# Changing a three-helix minibinder against a LuxR-family regulator

The target is a two-component LuxR-family transcriptional regulator from *Rhodopirellula maiorica*, possibly just one domain of it. Regulators of this family typically bind DNA through a helix-turn-helix domain.

Target sequence: MLNEVDLTQYSCDWPLTSRESQVLLHIALGLSNKEIAKSLMISVETVKEHVQNILRKLGANDRTDAAVKAVRVGFID

The binder is a 72-residue minibinder.

Starting binder sequence: SPPLSPEEARLEAEGLAVLREAFRILDREGSDAEVERAAERVERVIRRASPLKAVVDLARGVLRGLERLRAR

The predicted pose of the binder on its target:
Amino acid sequence: MLNEVDLTQYSCDWPLTSRESQVLLHIALGLSNKEIAKSLMISVETVKEHVQNILRKLGANDRTDAAVKAVRVGFID
Amino acid sequence: SPPLSPEEARLEAEGLAVLREAFRILDREGSDAEVERAAERVERVIRRASPLKAVVDLARGVLRGLERLRAR
Repeated sequence: MLNEVDLTQYSCDWPLTSRESQVLLHIALGLSNKEIAKSLMISVETVKEHVQNILRKLGANDRTDAAVKAVRVGFID
Repeated sequence: SPPLSPEEARLEAEGLAVLREAFRILDREGSDAEVERAAERVERVIRRASPLKAVVDLARGVLRGLERLRAR
């Protein structure tokens, strides 16, 4: 569940699509790409594509960095 | 959150390095030995980075992932 601090900031400036946000949430919960793929009913290759887009959009060096950034801004609690 | 101090930034960087390797082990479903070593290192991150909430929260998630591999 998203943090209740201020959800309007995410709807206005949040750079991720809904699917990308779902992938990032699963990363923050410690799921592997295989587990994410199973949970979202998509291929592992599609998960990897979402991760690459997430990294680019957040200016993150890797998925771990992206997940920490998300936790810091209150996207994930 | 306020910016990290230089010491907190180093602690974060060290923690993230451990978590990156742990994610690689999760993704390749690493050996029992790799999983055990990764879990020990991630547990150490949780202890050492305790004031860095974001790092600790992510580390706890990763540890749960490693625990799932242990149970296979």

The site on the target has two main parts. One runs from Ile27 through a short loop (Gly30, Leu31, Ser32) to Glu35. The other is a helix from Arg63 to Arg72, with Asp62 just before it and Asp77 in a loop further along. Nonpolar residues (Ile27, Ala28, Ala67, Val68, Val71) lie among charged ones (Lys34, Glu35, Asp62, Arg63, Asp65, Arg72). The binder faces this surface with its helices 1 and 3.

Every structure and every outcome below is computed, not measured, so experiments could show something different. Each mutant is compared with the reference, meaning the best design so far, which at first is the starting binder.

## L26T

Leu26 sits in helix 1 of the binder, making only slight contact with the target's Gly30 and Ser32. I need a binder at least as good as the reference. Does the L26T mutant clear that bar?

No, it is predicted to fall far short, and the reference stays as it is. The model finds no placement of Thr26 that it can trust. Threonine is smaller and more polar than leucine, which may matter here, but such slight contacts do not explain so large a loss.

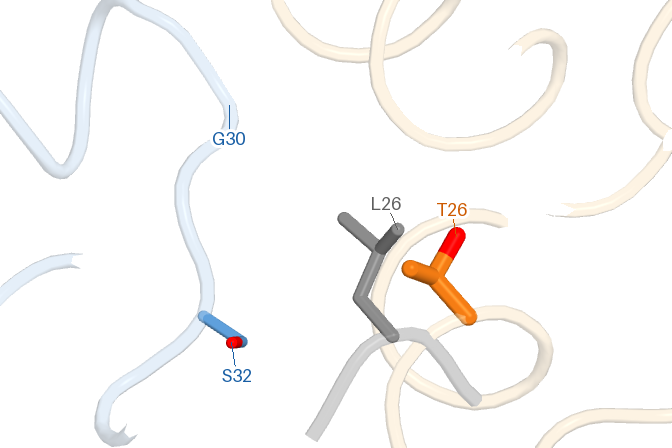
Close-up of L26T, with the old side chain in gray, the new one in orange and the target's Gly30 and Ser32 in blue. Each close-up shows one of several predicted models, with close polar atoms joined by dashes; a bond that most other predictions lack is treated as absent in the text.

## E12T

Glu12, also in helix 1, forms a salt bridge with the target's Arg72. I'm planning to introduce E12T. What happens to binding?

Predicted binding decreases sharply, so Glu12 stays. No reliable position emerges for Thr12. The likely reason is charge: threonine is neutral and cannot form a salt bridge with Arg72.

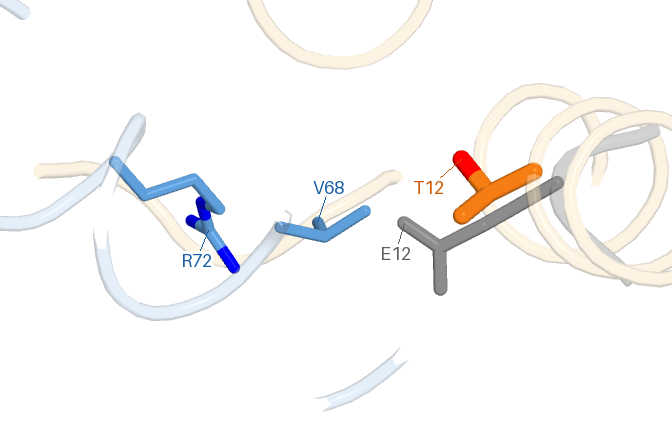
Close-up of E12T with the target's Val68 and Arg72.

## G65D

Gly65 is in helix 3 of the binder, just grazing the target's Gly30. Characterise the effect of the G65D substitution on binding to the target.

Strongly unfavourable: binding is expected to suffer badly, and the reference keeps its glycine. The modelled interface around Asp65 is too uncertain to read. Aspartate brings both bulk and a negative charge to a place that had no side chain, and either could be the problem.

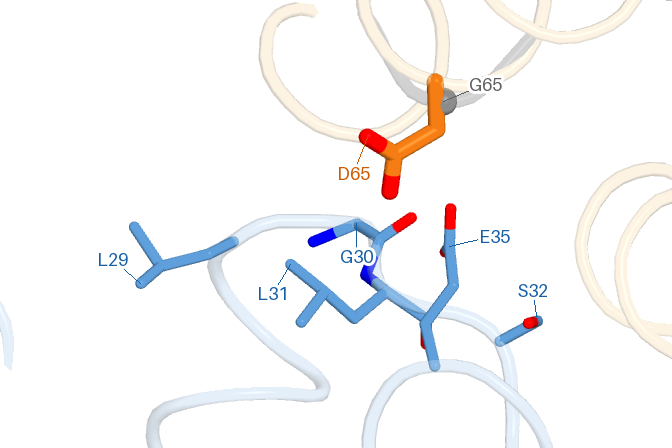
Close-up of G65D, the mutant laid onto the earlier design's pose, with the target's Leu29, Gly30, Leu31, Ser32 and Glu35.

## E12I

This substitution returns to Glu12 and its salt bridge with the target's Arg72, now putting a nonpolar side chain in its place. Does the E12I mutant do at least as well as the reference?

No, the prediction puts it far below, and Glu12 is kept. Ile12 gets no dependable placement either. Isoleucine is larger and greasier than threonine but equally uncharged, so the shared loss of negative charge is a reasonable explanation for both mutants.

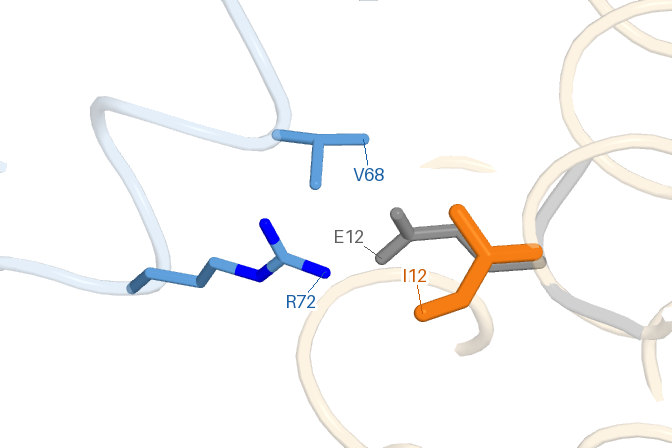
Close-up of E12I, the mutant laid onto the earlier design's pose, with the target's Val68 and Arg72.

## D57V

Asp57 lies in helix 3 of the binder, in marginal contact with the target's Val71 and Asp77. I'm planning to introduce D57V. What happens to binding?

Binding is predicted to increase, and the mutant becomes the new reference. Val57 now rests against the target's Val71. Two nonpolar side chains suit each other, and the change also removes a negative charge from the neighbourhood of the target's Asp77, so either effect may contribute.

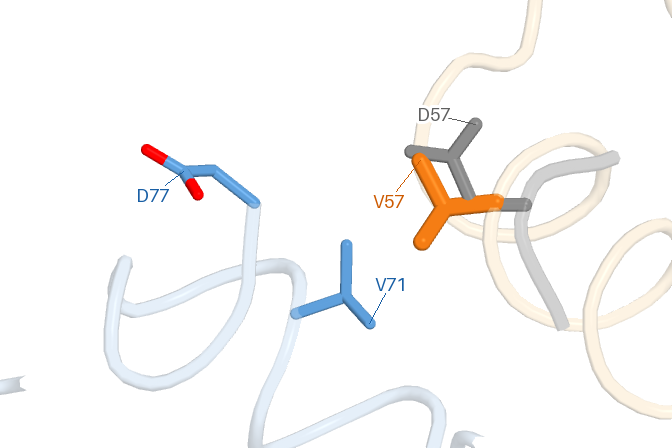
Close-up of D57V with the target's Val71 and Asp77.

## L58A

Next to Val57 in helix 3, Leu58 packs against the target's Ala28, Thr64 and Ala67. Characterise the effect of the L58A substitution on binding.

Highly unfavourable: the model expects binding to suffer heavily, and Leu58 stays in the reference. Ala58 manages only light contact with the target's Ala67 and Val68. Elsewhere, the binder's Arg20 loses its packing on Thr64 and Phe23 loses Ile27, while Leu19 gains Thr64. Alanine is probably too small to fill the nonpolar space that leucine occupies.

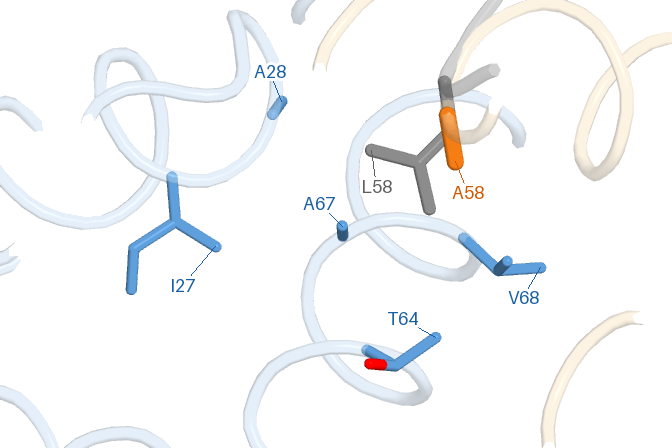
Close-up of L58A with the target's Ile27, Ala28, Thr64, Ala67 and Val68.

## L26F

Leu26 still has no more than a light touch on the target's Gly30 and Ser32. This time the replacement is larger and aromatic. Is the L26F mutant a match for the reference?

No, it is predicted to be much weaker, and the reference is unchanged. The model cannot place Phe26 with any assurance. Phenylalanine's extra bulk may be hard to accommodate, though the contacts cannot confirm it.

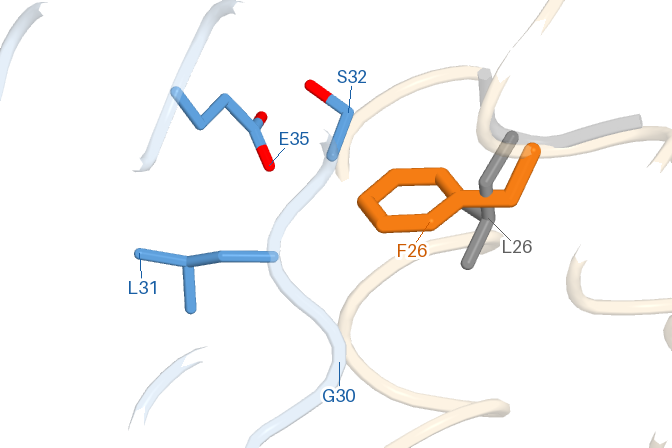
Close-up of L26F with the target's Gly30, Leu31, Ser32 and Glu35.

## L26T, with Val57 in place

The same substitution as in the first mutant is now made in a reference that carries Val57. Leu26 has the same faint contacts with the target's Gly30 and Ser32. I'm planning to introduce L26T here. What happens to binding?

Binding is predicted to decrease, plainly though less drastically than before, and Leu26 remains. Thr26 keeps no lasting contact with the target, and the binder's Phe23 no longer packs on Ile27. Threonine's smaller, more polar side chain is a plausible cause, since leucine does better in both backgrounds.

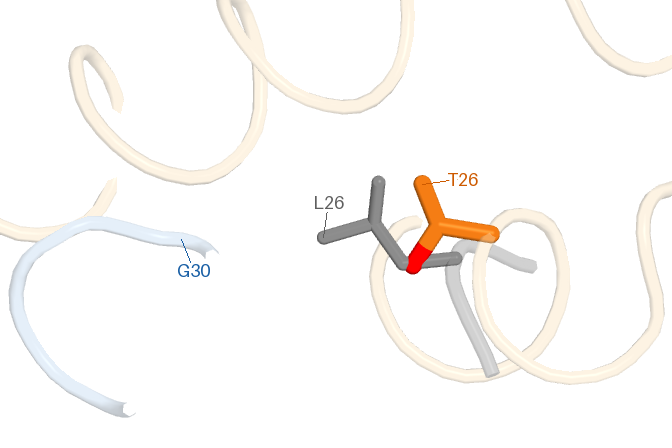
Close-up of L26T, made in the reference with Val57, with the target's Gly30.

## L16I

Leu16, in helix 1, lightly contacts the target's Thr64 and Val68. Characterise the effect of the L16I substitution on binding to the target.

Neutral: predicted binding is essentially unaltered, and the reference keeps Leu16. Ile16 packs more firmly on Val68, while the binder's Leu58 loses its contact with Thr64. Leucine and isoleucine are similar in size and equally nonpolar, which fits the small effect.

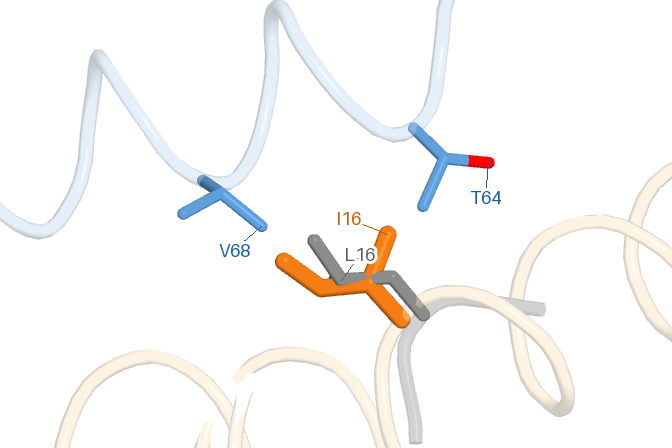
Close-up of L16I with the target's Thr64 and Val68.

## R68K

Arg68, in helix 3, has several roles. Its side chain hydrogen-bonds to the backbone of the target's Gly30, packs on Leu31 and forms a salt bridge with Glu35. Lysine would keep the positive charge. Does the R68K mutant hold up against the reference?

No, it is predicted to fall a long way short, so Arg68 stays. Lys68 retains the salt bridge with Glu35 but loses the hydrogen bond to Gly30 and the packing on Leu31. The binder's Leu58 also gives up Thr64. Charge alone therefore seems insufficient here; arginine's larger side chain, with more hydrogen-bonding groups, probably does work that lysine cannot.

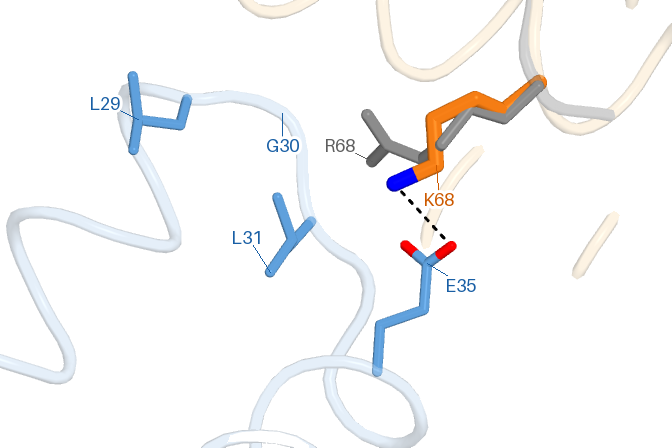
Close-up of R68K with the target's Leu29, Gly30, Leu31 and Glu35.

## D27N

Asp27, near the end of helix 1, forms a salt bridge with the target's Arg63, and its side chain hydrogen-bonds to the backbone of Asn33. I'm planning to introduce D27N, which removes the charge. What happens to binding?

Binding is predicted to increase, and the mutant is carried forward as the reference, now with Val57 and Asn27. Asn27 keeps the hydrogen bond to the backbone of Asn33 and packs on Ser32, but the salt bridge with Arg63 is gone. A neutral, polar side chain evidently suits the model here, although the contacts do not show why it should outdo a salt bridge.

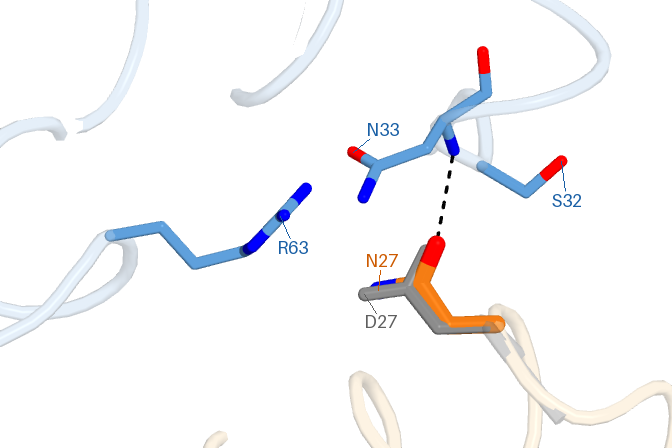
Close-up of D27N with the target's Ser32, Asn33 and Arg63.

## V57D

Val57 in the reference packs on the target's Val71 and Asp77. This substitution restores the aspartate of the starting binder, while Asn27 stays. Characterise its effect on binding.

Very unfavourable: binding is predicted to drop steeply, and Val57 is retained. Asp57 has no placement the model can vouch for. The result agrees with the earlier gain from D57V: a negative charge beside nonpolar Val71 and like-charged Asp77 is probably a poor fit.

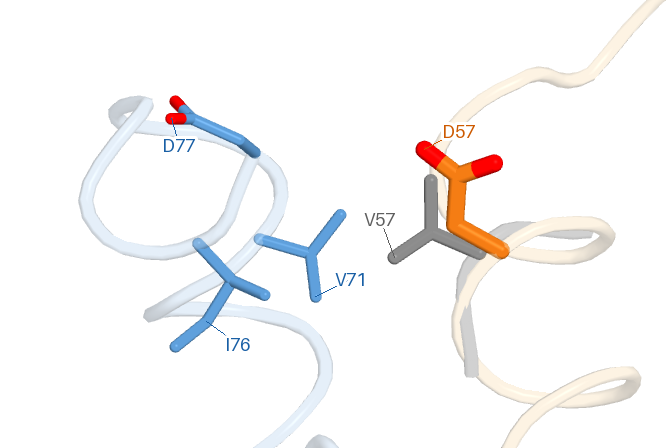
Close-up of V57D with the target's Val71, Ile76 and Asp77.

## V62K

Val62, in helix 3, comes only just within reach of the target's Gly30. Does the V62K mutant equal the reference or better it?

No, it is predicted to be weaker, and Val62 stays. Lys62 makes only glancing contact with the target's Ile27 and Gly30. Around it, the binder's Phe23 loses its packing on Ile27 and Thr64, and Val57 loses Asp77, while Leu16 gains Thr64 and Leu58 gains Val68. A long, charged side chain near nonpolar Ile27 may be what disturbs this region.

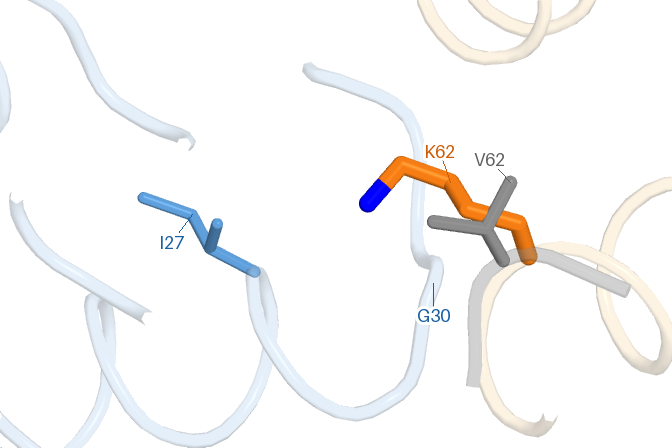
Close-up of V62K with the target's Ile27 and Gly30.

## L16A

Leu16 now packs on the target's Val68. I'm planning to introduce L16A, cutting that side chain down. What happens to binding?

Binding is predicted to stay about where it is, so the reference does not change. Ala16 only brushes Thr64, and the binder's Phe23 loses its contact with that same residue. Since neither the smaller alanine nor the reshaped isoleucine shifts the prediction much, leucine's exact size and shape seem to matter little at this position.

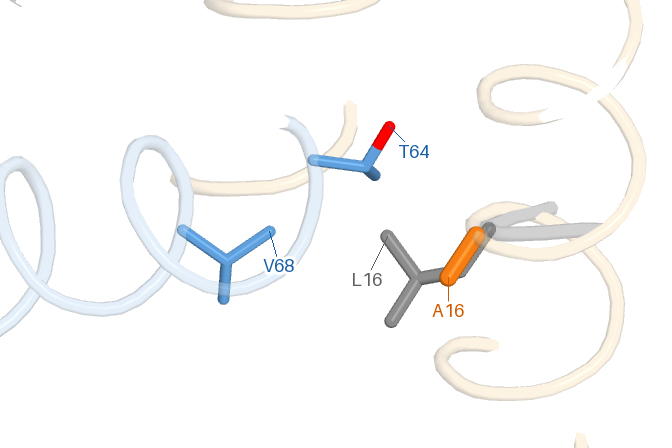
Close-up of L16A with the target's Thr64 and Val68.

## L16K

The same Leu16, packed on the target's Val68, is now replaced by a long side chain with a positive charge. Characterise the effect of the L16K substitution on binding to the target.

Favourable: binding is predicted to improve, and Lys16 joins Val57 and Asn27 in the reference. Lys16 forms a salt bridge with the target's Asp65 while packing on Thr64, Asp65 and Val68. The binder's Ala54 gains contact with Arg72, and Arg20 loses its packing on Thr64. The new charge pairing is the likeliest reason, as the uncharged residues tried here bring no such gain.

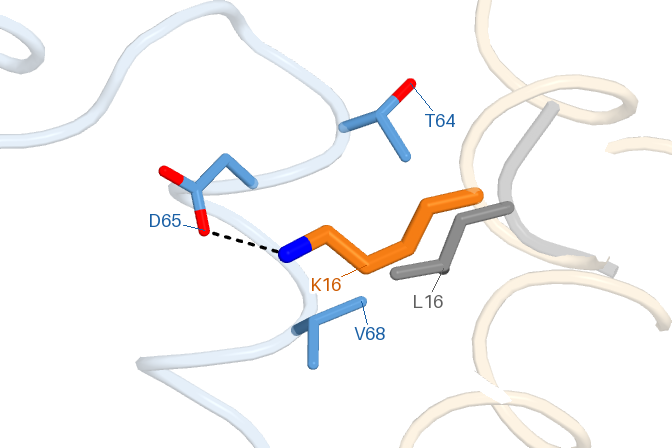
Close-up of L16K with the target's Thr64, Asp65 and Val68.

## V57T

Val57 packs on the target's Val71 and Asp77. Threonine is similar in size but carries a hydroxyl group. Is the V57T mutant as good as the reference?

Yes, it is predicted to match it roughly, without surpassing it, so Val57 is kept. Thr57 still packs on Val71 but loses Asp77. Both side chains are compact and uncharged, which may be why they are interchangeable here when aspartate is not.

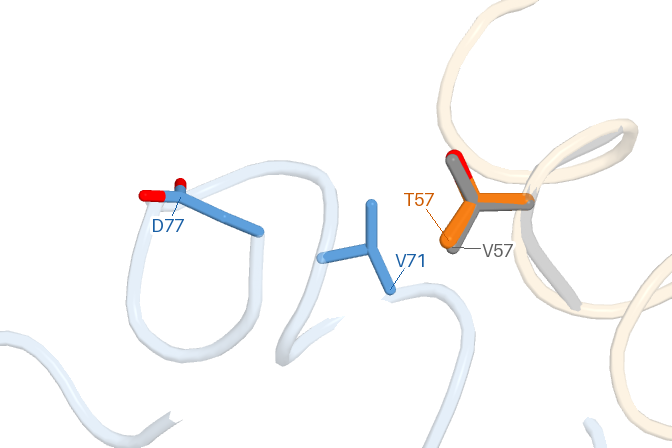
Close-up of V57T with the target's Val71 and Asp77.

## The best design

The best design is the reference carrying D57V, D27N and L16K. It is predicted to bind far better than the starting binder.

Final binder sequence: SPPLSPEEARLEAEGKAVLREAFRILNREGSDAEVERAAERVERVIRRASPLKAVVVLARGVLRGLERLRAR

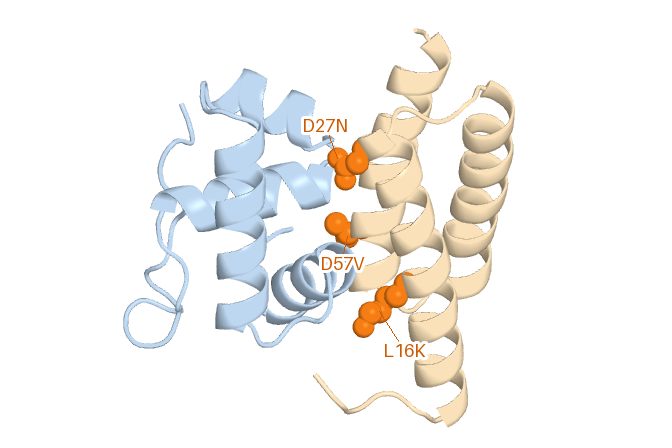
The whole final complex, with the target in pale blue, the binder in pale orange and the side chains that differ from the start shown as orange spheres.

## What this target wants from a binder

The predictions favor matching charge to charge along the target's Arg63 to Arg72 helix. Position 12 of the binder calls for a negative side chain to meet Arg72; neither neutral replacement holds up. Position 16 tolerates several nonpolar residues, but a lysine that can reach Asp65 does better.

The centre wants nonpolar bulk. Leucine at position 58 fills the space around Ala28, Thr64 and Ala67, and alanine is too little. Position 57, facing Val71, accepts valine or threonine, whereas aspartate is disfavoured.

Around the target's loop, position 68 needs arginine in particular, since lysine keeps the charge but not the other contacts. At position 27, asparagine is preferred to aspartate, which suggests that the hydrogen bond to Asn33 can serve without a salt bridge to Arg63.

Some positions matter despite touching the target only lightly. The predictions favor keeping Leu26 over threonine or phenylalanine, Gly65 over aspartate and Val62 over lysine, though the reasons are less certain. Arg20, Phe23, Glu29 and Ala54 also contact the target in the final model, but no substitution tests them, so their importance remains open.

What to avoid, then, is an uncharged residue opposite Arg72, a negative charge near Val71 and Asp77, a shortened side chain at the nonpolar centre, and the assumption that a position with few contacts is free to change.